User: The target is the SecDF P1 head subdomain domain-containing protein from Alistipes sp.

Target sequence: MKWKSWAVIAIAVFTVACCGRHAKLPDGWYLLGAGSSEVLTPAIVTVHDFASLRVDSLSEAQGTFRYRITGQLNEEGTGRFARATEKAIGSRIAFLCDGRVVCTPAVHARIEDGNFLIVLEDDPGGVRTRRIYARLEAAMHGKRE

Starting antibody Fv, numbered sequentially along each chain: VH: QVQLQESGPGLVAPSQSLSITCTVSGFSISKYIMNWVRQPPGKGLEWLGMILKDGSTDYNSALKSRLSISKDNSKSQVFLKMNSLHTDDTARYYCARLSNSDNNYWGQGTTLTVSS VL: DIVLTQSPASLSASVGETVTITCRASGNLLNYLAWYQQKQGKSPQLLVYYASKLADGVPSRFSGSGSGTQYSLKINSLQPDDFGSYYCQHIAFNYVTFGGGTKLEIK

Advisor: All structures and outcomes here are computed predictions, not laboratory measurements.

User: The first candidate is heavy S101W/light Y32D. Ser101 grazes target Ala109, and Tyr32 hydrogen-bonds to target Asp113. What happens?

Advisor: Predicted affinity decreases sharply. Trp101 packs against target Ala109 and Ile111, but Asp32 has no stable partner. Losing a hydrogen bond and placing an acid near another acid may outweigh the added packing.

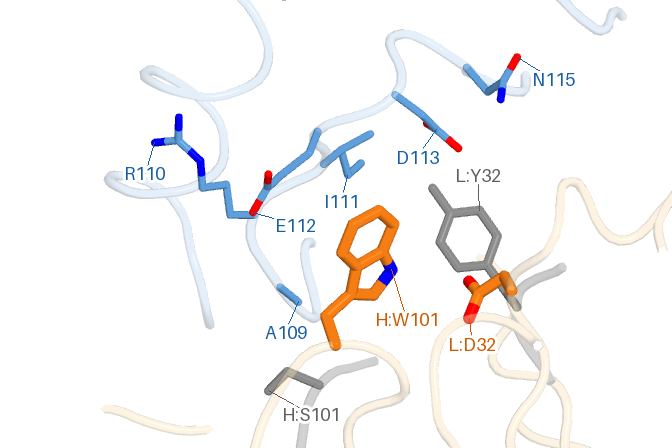
Heavy S101W/light Y32D near target Ala109, Ile111 and Asp113, with old side chains gray, new ones orange and target residues blue. These views use one predicted model apiece and draw its polar contacts as dashes; some don't hold up in repeat predictions, and the text doesn't count them.

User: What about heavy L52F/light L30Y? Leu52, in CDR-H2, rests on target Ser91, Arg92 and Ala106; Leu30, in CDR-L1, on target Thr70 and Leu117.

Advisor: Predicted binding is much weaker. The complex cannot be placed reliably, so crowding by either ring is only a guess.

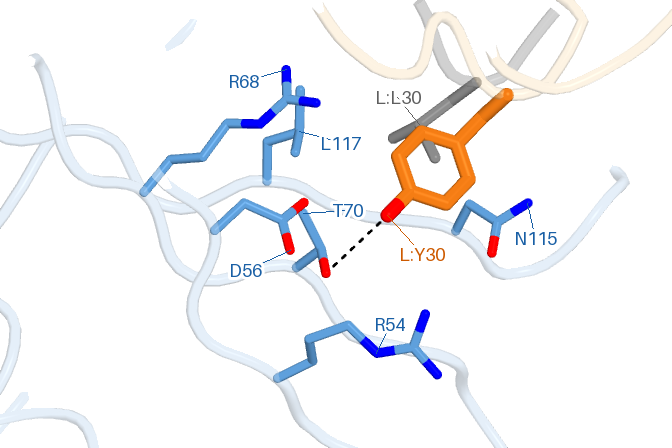
Light L30Y with target Thr70, Asn115 and Leu117.

User: And heavy K31L/L52D? Lys31 only brushes target Ile89, and Leu52 has the packing just described.

Advisor: This pair is predicted to impair binding severely, again with an uncertain pose. Putting a charge where leucine packs could be costly.

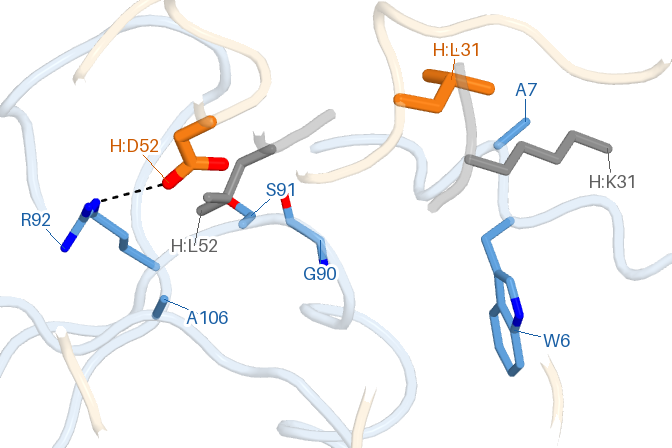
Heavy K31L/L52D with target Gly90, Ser91, Arg92 and Ala106.

User: Heavy Asp54 and Ser56 hydrogen-bond to target Ser36 and Arg92, respectively. How does heavy D54R/S56Y fare?

Advisor: The modelled interaction gets far weaker. Both bonds vanish, as does light Asp1's salt bridge to target Arg66, and the new residues hardly reach the target. Short polar groups probably fit better beside target Arg92, which may also repel an arginine.

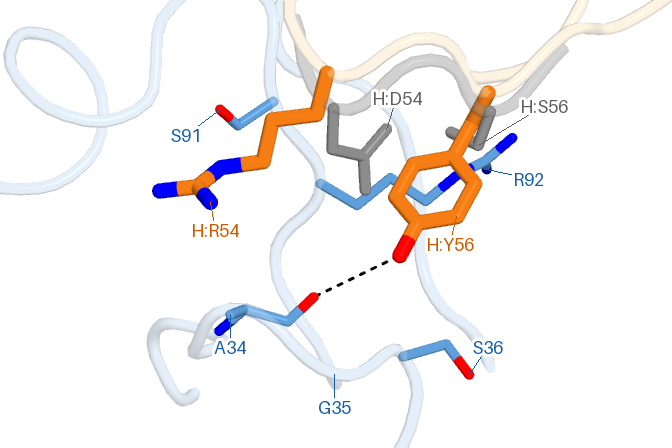
Heavy D54R/S56Y with target Ala34, Ser36 and Arg92.

User: Next is heavy I33V/light Y50K. Ile33 contacts target Gly90 and His108, while Tyr50 packs against and hydrogen-bonds to target Asp113.

Advisor: Predicted affinity decreases. Val33 keeps only target Gly90, and Lys50 finds no lasting contact despite its complementary charge. Either loss could be responsible.

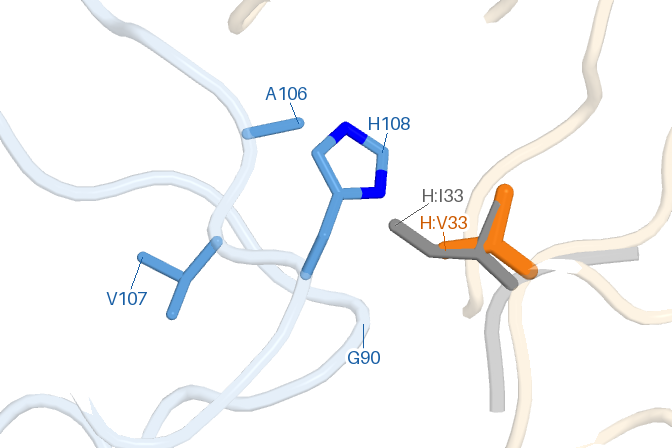
Heavy I33V with target Gly90 and His108.

User: What does heavy N100L/light N28E do? Asn100 skims target His108 and Ala109, and Asn28 bonds through its backbone to target Arg68.

Advisor: Predicted binding is essentially unchanged, so the starting design remains the template. Leu100 packs on both of those neighbours without evident benefit. Glu28 keeps the backbone bond, which needs no particular side chain.

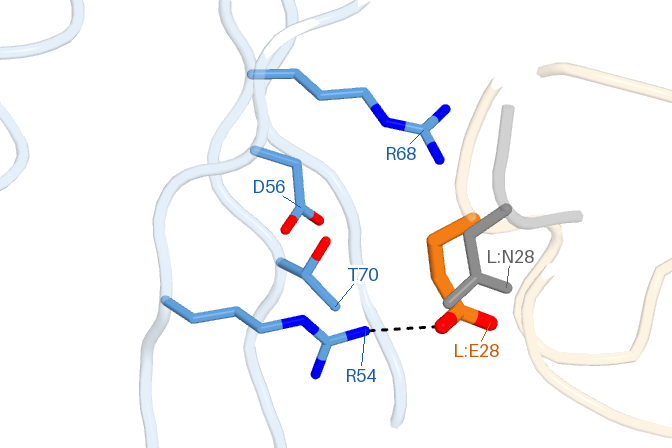
Light N28E with target Arg54 and Arg68.

User: Consider heavy K53R/light L30I. Lys53 hydrogen-bonds to the backbone of target Ile89 and Gly90 and packs on the latter; Leu30 touches target Thr70 and Leu117.

Advisor: Predicted affinity increases, and this becomes the template. Arg53 keeps the same contacts, while Ile30 adds target Asn115 and Phe116. Light Tyr32 and Asn94 gain bonds to the target backbone, though light Asp1 loses its salt bridge. Closer seating of the light chain may explain the gain.

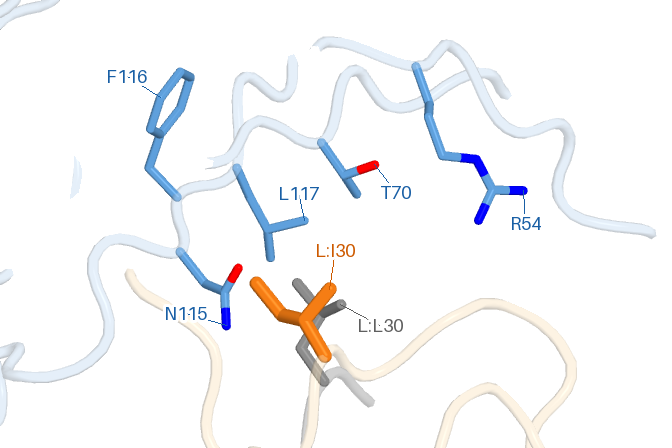
Light L30I with target Thr70, Asn115, Phe116 and Leu117.

User: From there, what about light I30V/I91L? Ile30 has that broadened patch, and Ile91, in CDR-L3, leans on target His108.

Advisor: Predicted binding is far weaker. Val30 misses target Phe116, Leu91 still meets target His108, and light Asn94 loses its bond to target Ala106. These modest changes don't fully explain so large a drop.

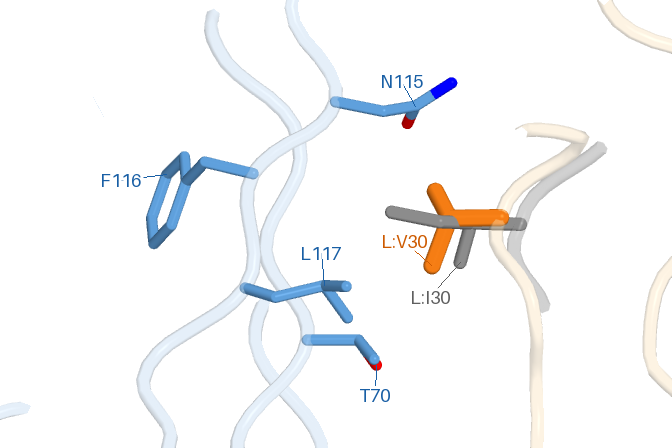
Light I30V with target Thr70, Asn115, Phe116 and Leu117.

User: Heavy R53K/light A92F restores the lysine beside target Ile89 and Gly90, and replaces a CDR-L3 alanine that scarcely contacts target Arg68 and His108. The result?

Advisor: The modelled interaction gets stronger, and both mutations enter the template. Phe92 packs against target Ile111, Phe116 and Leu117, probably covering hydrophobic surface that alanine cannot reach. Light Tyr32 shifts from target Asn115 to Asp113. The gain comes despite Lys53 losing the bond to target Ile89 and light Ile30 leaving target Phe116.

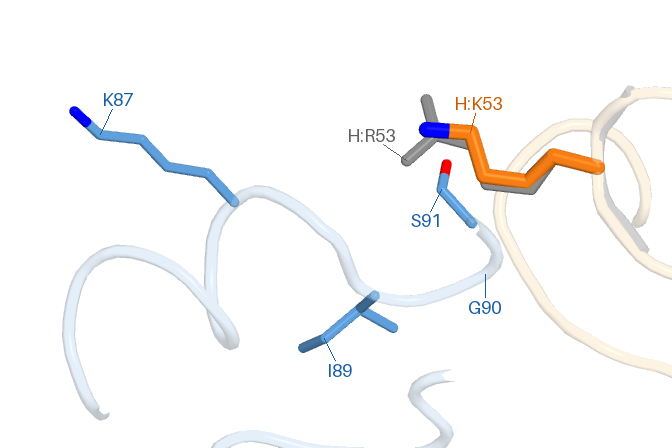
Heavy R53K with target Ile89 and Gly90.

User: How about heavy L52F/light Y32Q? Leu52 now touches target Gly90, Ser91, Arg92 and Ala106, and Tyr32 both packs on and bonds to target Asp113.

Advisor: The pair is predicted to impair binding. Phe52 keeps its neighbours except target Gly90, while Gln32 barely reaches target Asp113. As with Y32D, losing the tyrosine is a plausible cause, although Phe52 may contribute.

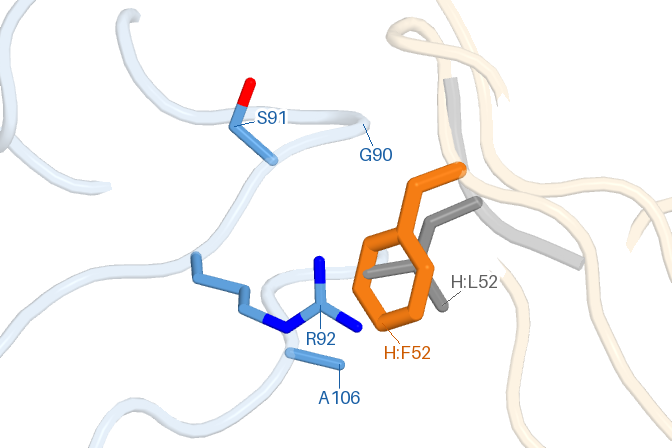
Heavy L52F with target Gly90, Ser91, Arg92 and Ala106.

User: And heavy N103K/light I30L? Asn103, in CDR-H3, has no persistent target contact, and Ile30 now sits on target Asn115 and Leu117.

Advisor: Predicted binding is stronger, making this the template. Leu30 adds target Thr70, and heavy Ser99 settles against target His108, while Lys103 stays clear of the target. Leucine may fit better with Phe92 present, but an indirect effect of the lysine is also possible.

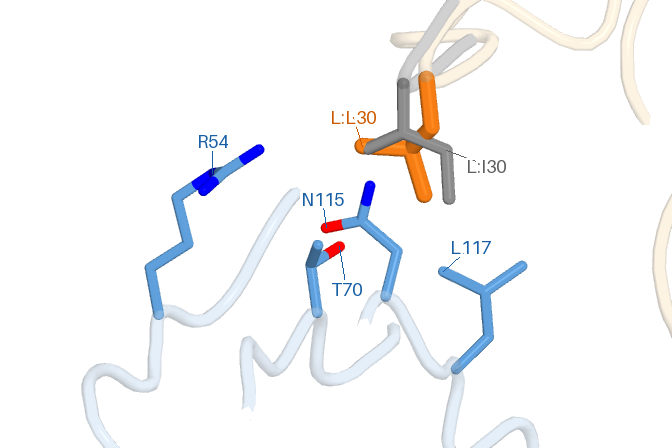
Light I30L with target Thr70, Asn115 and Leu117.

User: Light Y32R/F93Q changes the tyrosine at target Asp113 and a CDR-L3 ring lying against target Trp29, Pro105, Ile111, Phe116 and Leu117. What follows?

Advisor: Predicted affinity decreases. Arg32 forms a salt bridge with target Asp113. Gln93 keeps a backbone bond to target His108 and adds a bond to the backbone of target Leu117, but packs only on target Pro105. The new polar contacts apparently cannot replace the aromatic packing.

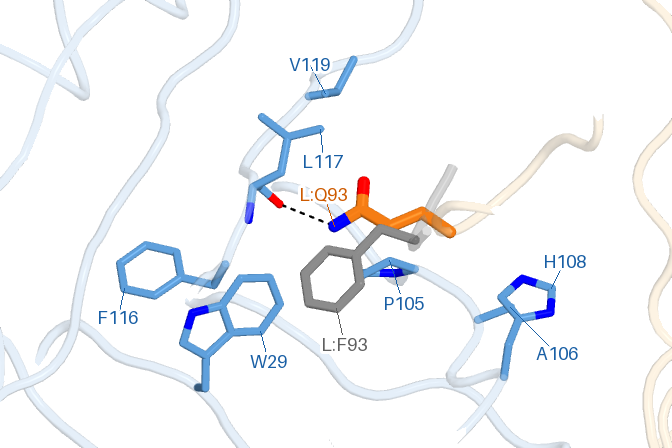
Light F93Q with target Trp29, Pro105, His108, Phe116 and Leu117.

User: What of light Y50R/F92H? Tyr50 engages target Asp113, and Phe92 covers target Ile111, Asn115, Phe116 and Leu117.

Advisor: The modelled interaction gets weaker. Arg50, like lysine before it, makes no stable contact. His92 keeps target Ile111 and Leu117 and bonds to the backbone of target Asn115, but loses target Phe116. A more polar ring likely suits this patch less well.

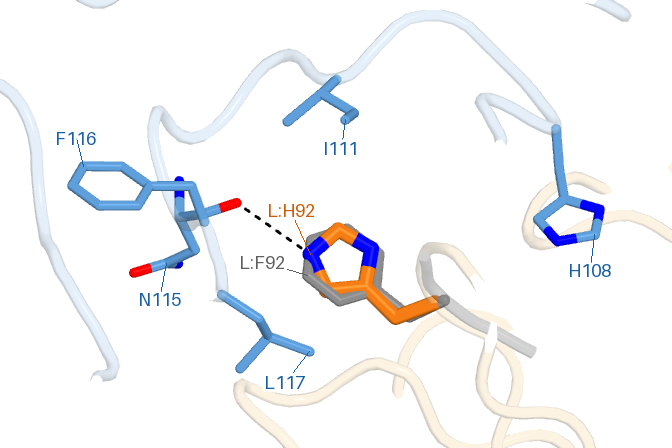
Light F92H with target Ile111, Asn115, Phe116 and Leu117.

User: How does heavy I33W/K53A compare? Ile33 meets target Gly90 and His108; Lys53 packs on target Gly90 and bonds to it backbone to backbone.

Advisor: Predicted binding is weaker. Trp33 adds target Val107 and Ala53 keeps both interactions, though light Leu30 slips off target Thr70. The contacts give no clear explanation; tryptophan's bulk may shift the fit.

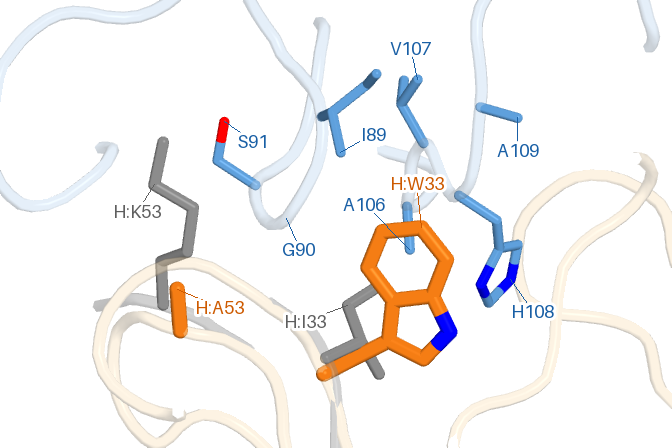
Heavy I33W/K53A with target Gly90, Val107 and His108.

User: And light L30G/F93H? Leu30 packs on target Thr70, Asn115 and Leu117, and Phe93 spans the patch around target Trp29, Pro105 and Phe116.

Advisor: Predicted affinity decreases steeply. Gly30 gives up that packing, His93 loses target Trp29, Ile111 and Phe116, and light Tyr32 lets go of target Asp113. Removing two hydrophobic anchors together probably loosens the light chain's hold.

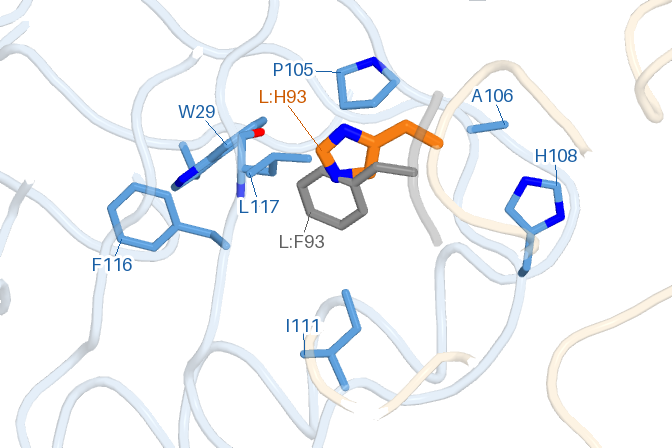
Light F93H with target Trp29, Pro105, Ile111, Phe116 and Leu117.

User: Which design is best overall?

Advisor: The template from heavy N103K/light I30L. After the reversions, it differs from the start only by heavy N103K/light A92F. Its modelled interface is confident, and its predicted binding is much stronger than the start's.

Final sequence: VH: QVQLQESGPGLVAPSQSLSITCTVSGFSISKYIMNWVRQPPGKGLEWLGMILKDGSTDYNSALKSRLSISKDNSKSQVFLKMNSLHTDDTARYYCARLSNSDKNYWGQGTTLTVSS VL: DIVLTQSPASLSASVGETVTITCRASGNLLNYLAWYQQKQGKSPQLLVYYASKLADGVPSRFSGSGSGTQYSLKINSLQPDDFGSYYCQHIFFNYVTFGGGTKLEIK

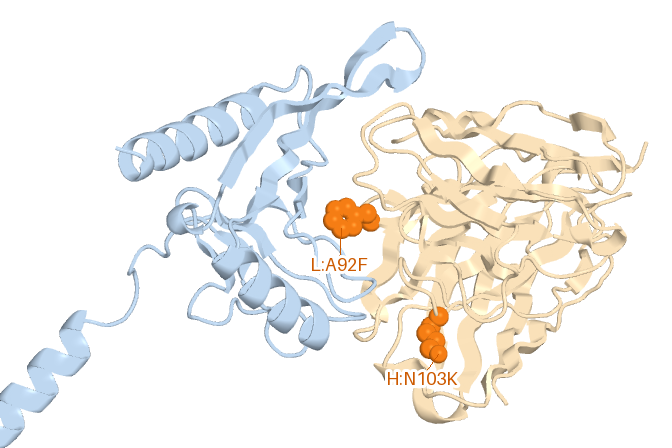
The final complex, with the target pale blue, the binder pale orange and side chains that differ from the start as orange spheres.

User: What does this target want from a binder?

Advisor: Mutations come in pairs, so single-position preferences are inferences. The predictions favor phenylalanines at light 92 and 93 over target Ile111, Phe116 and Leu117, with leucine or isoleucine at light 30 alongside. They favor tyrosines at light 32 and 50 for packing and hydrogen bonding at target Asp113, and isoleucines at heavy 33 and light 91 against target His108.

Around target Gly90 and Arg92, they favor heavy Leu52, lysine or arginine at heavy 53, and short polar partners: heavy Asp54 for target Ser36, and heavy Ser56 and Asp58 for target Arg92. They argue against shrinking light 30, making light 92 or 93 polar, trading the tyrosines for charged residues, or adding bulk at heavy 33, 52, 54 and 56.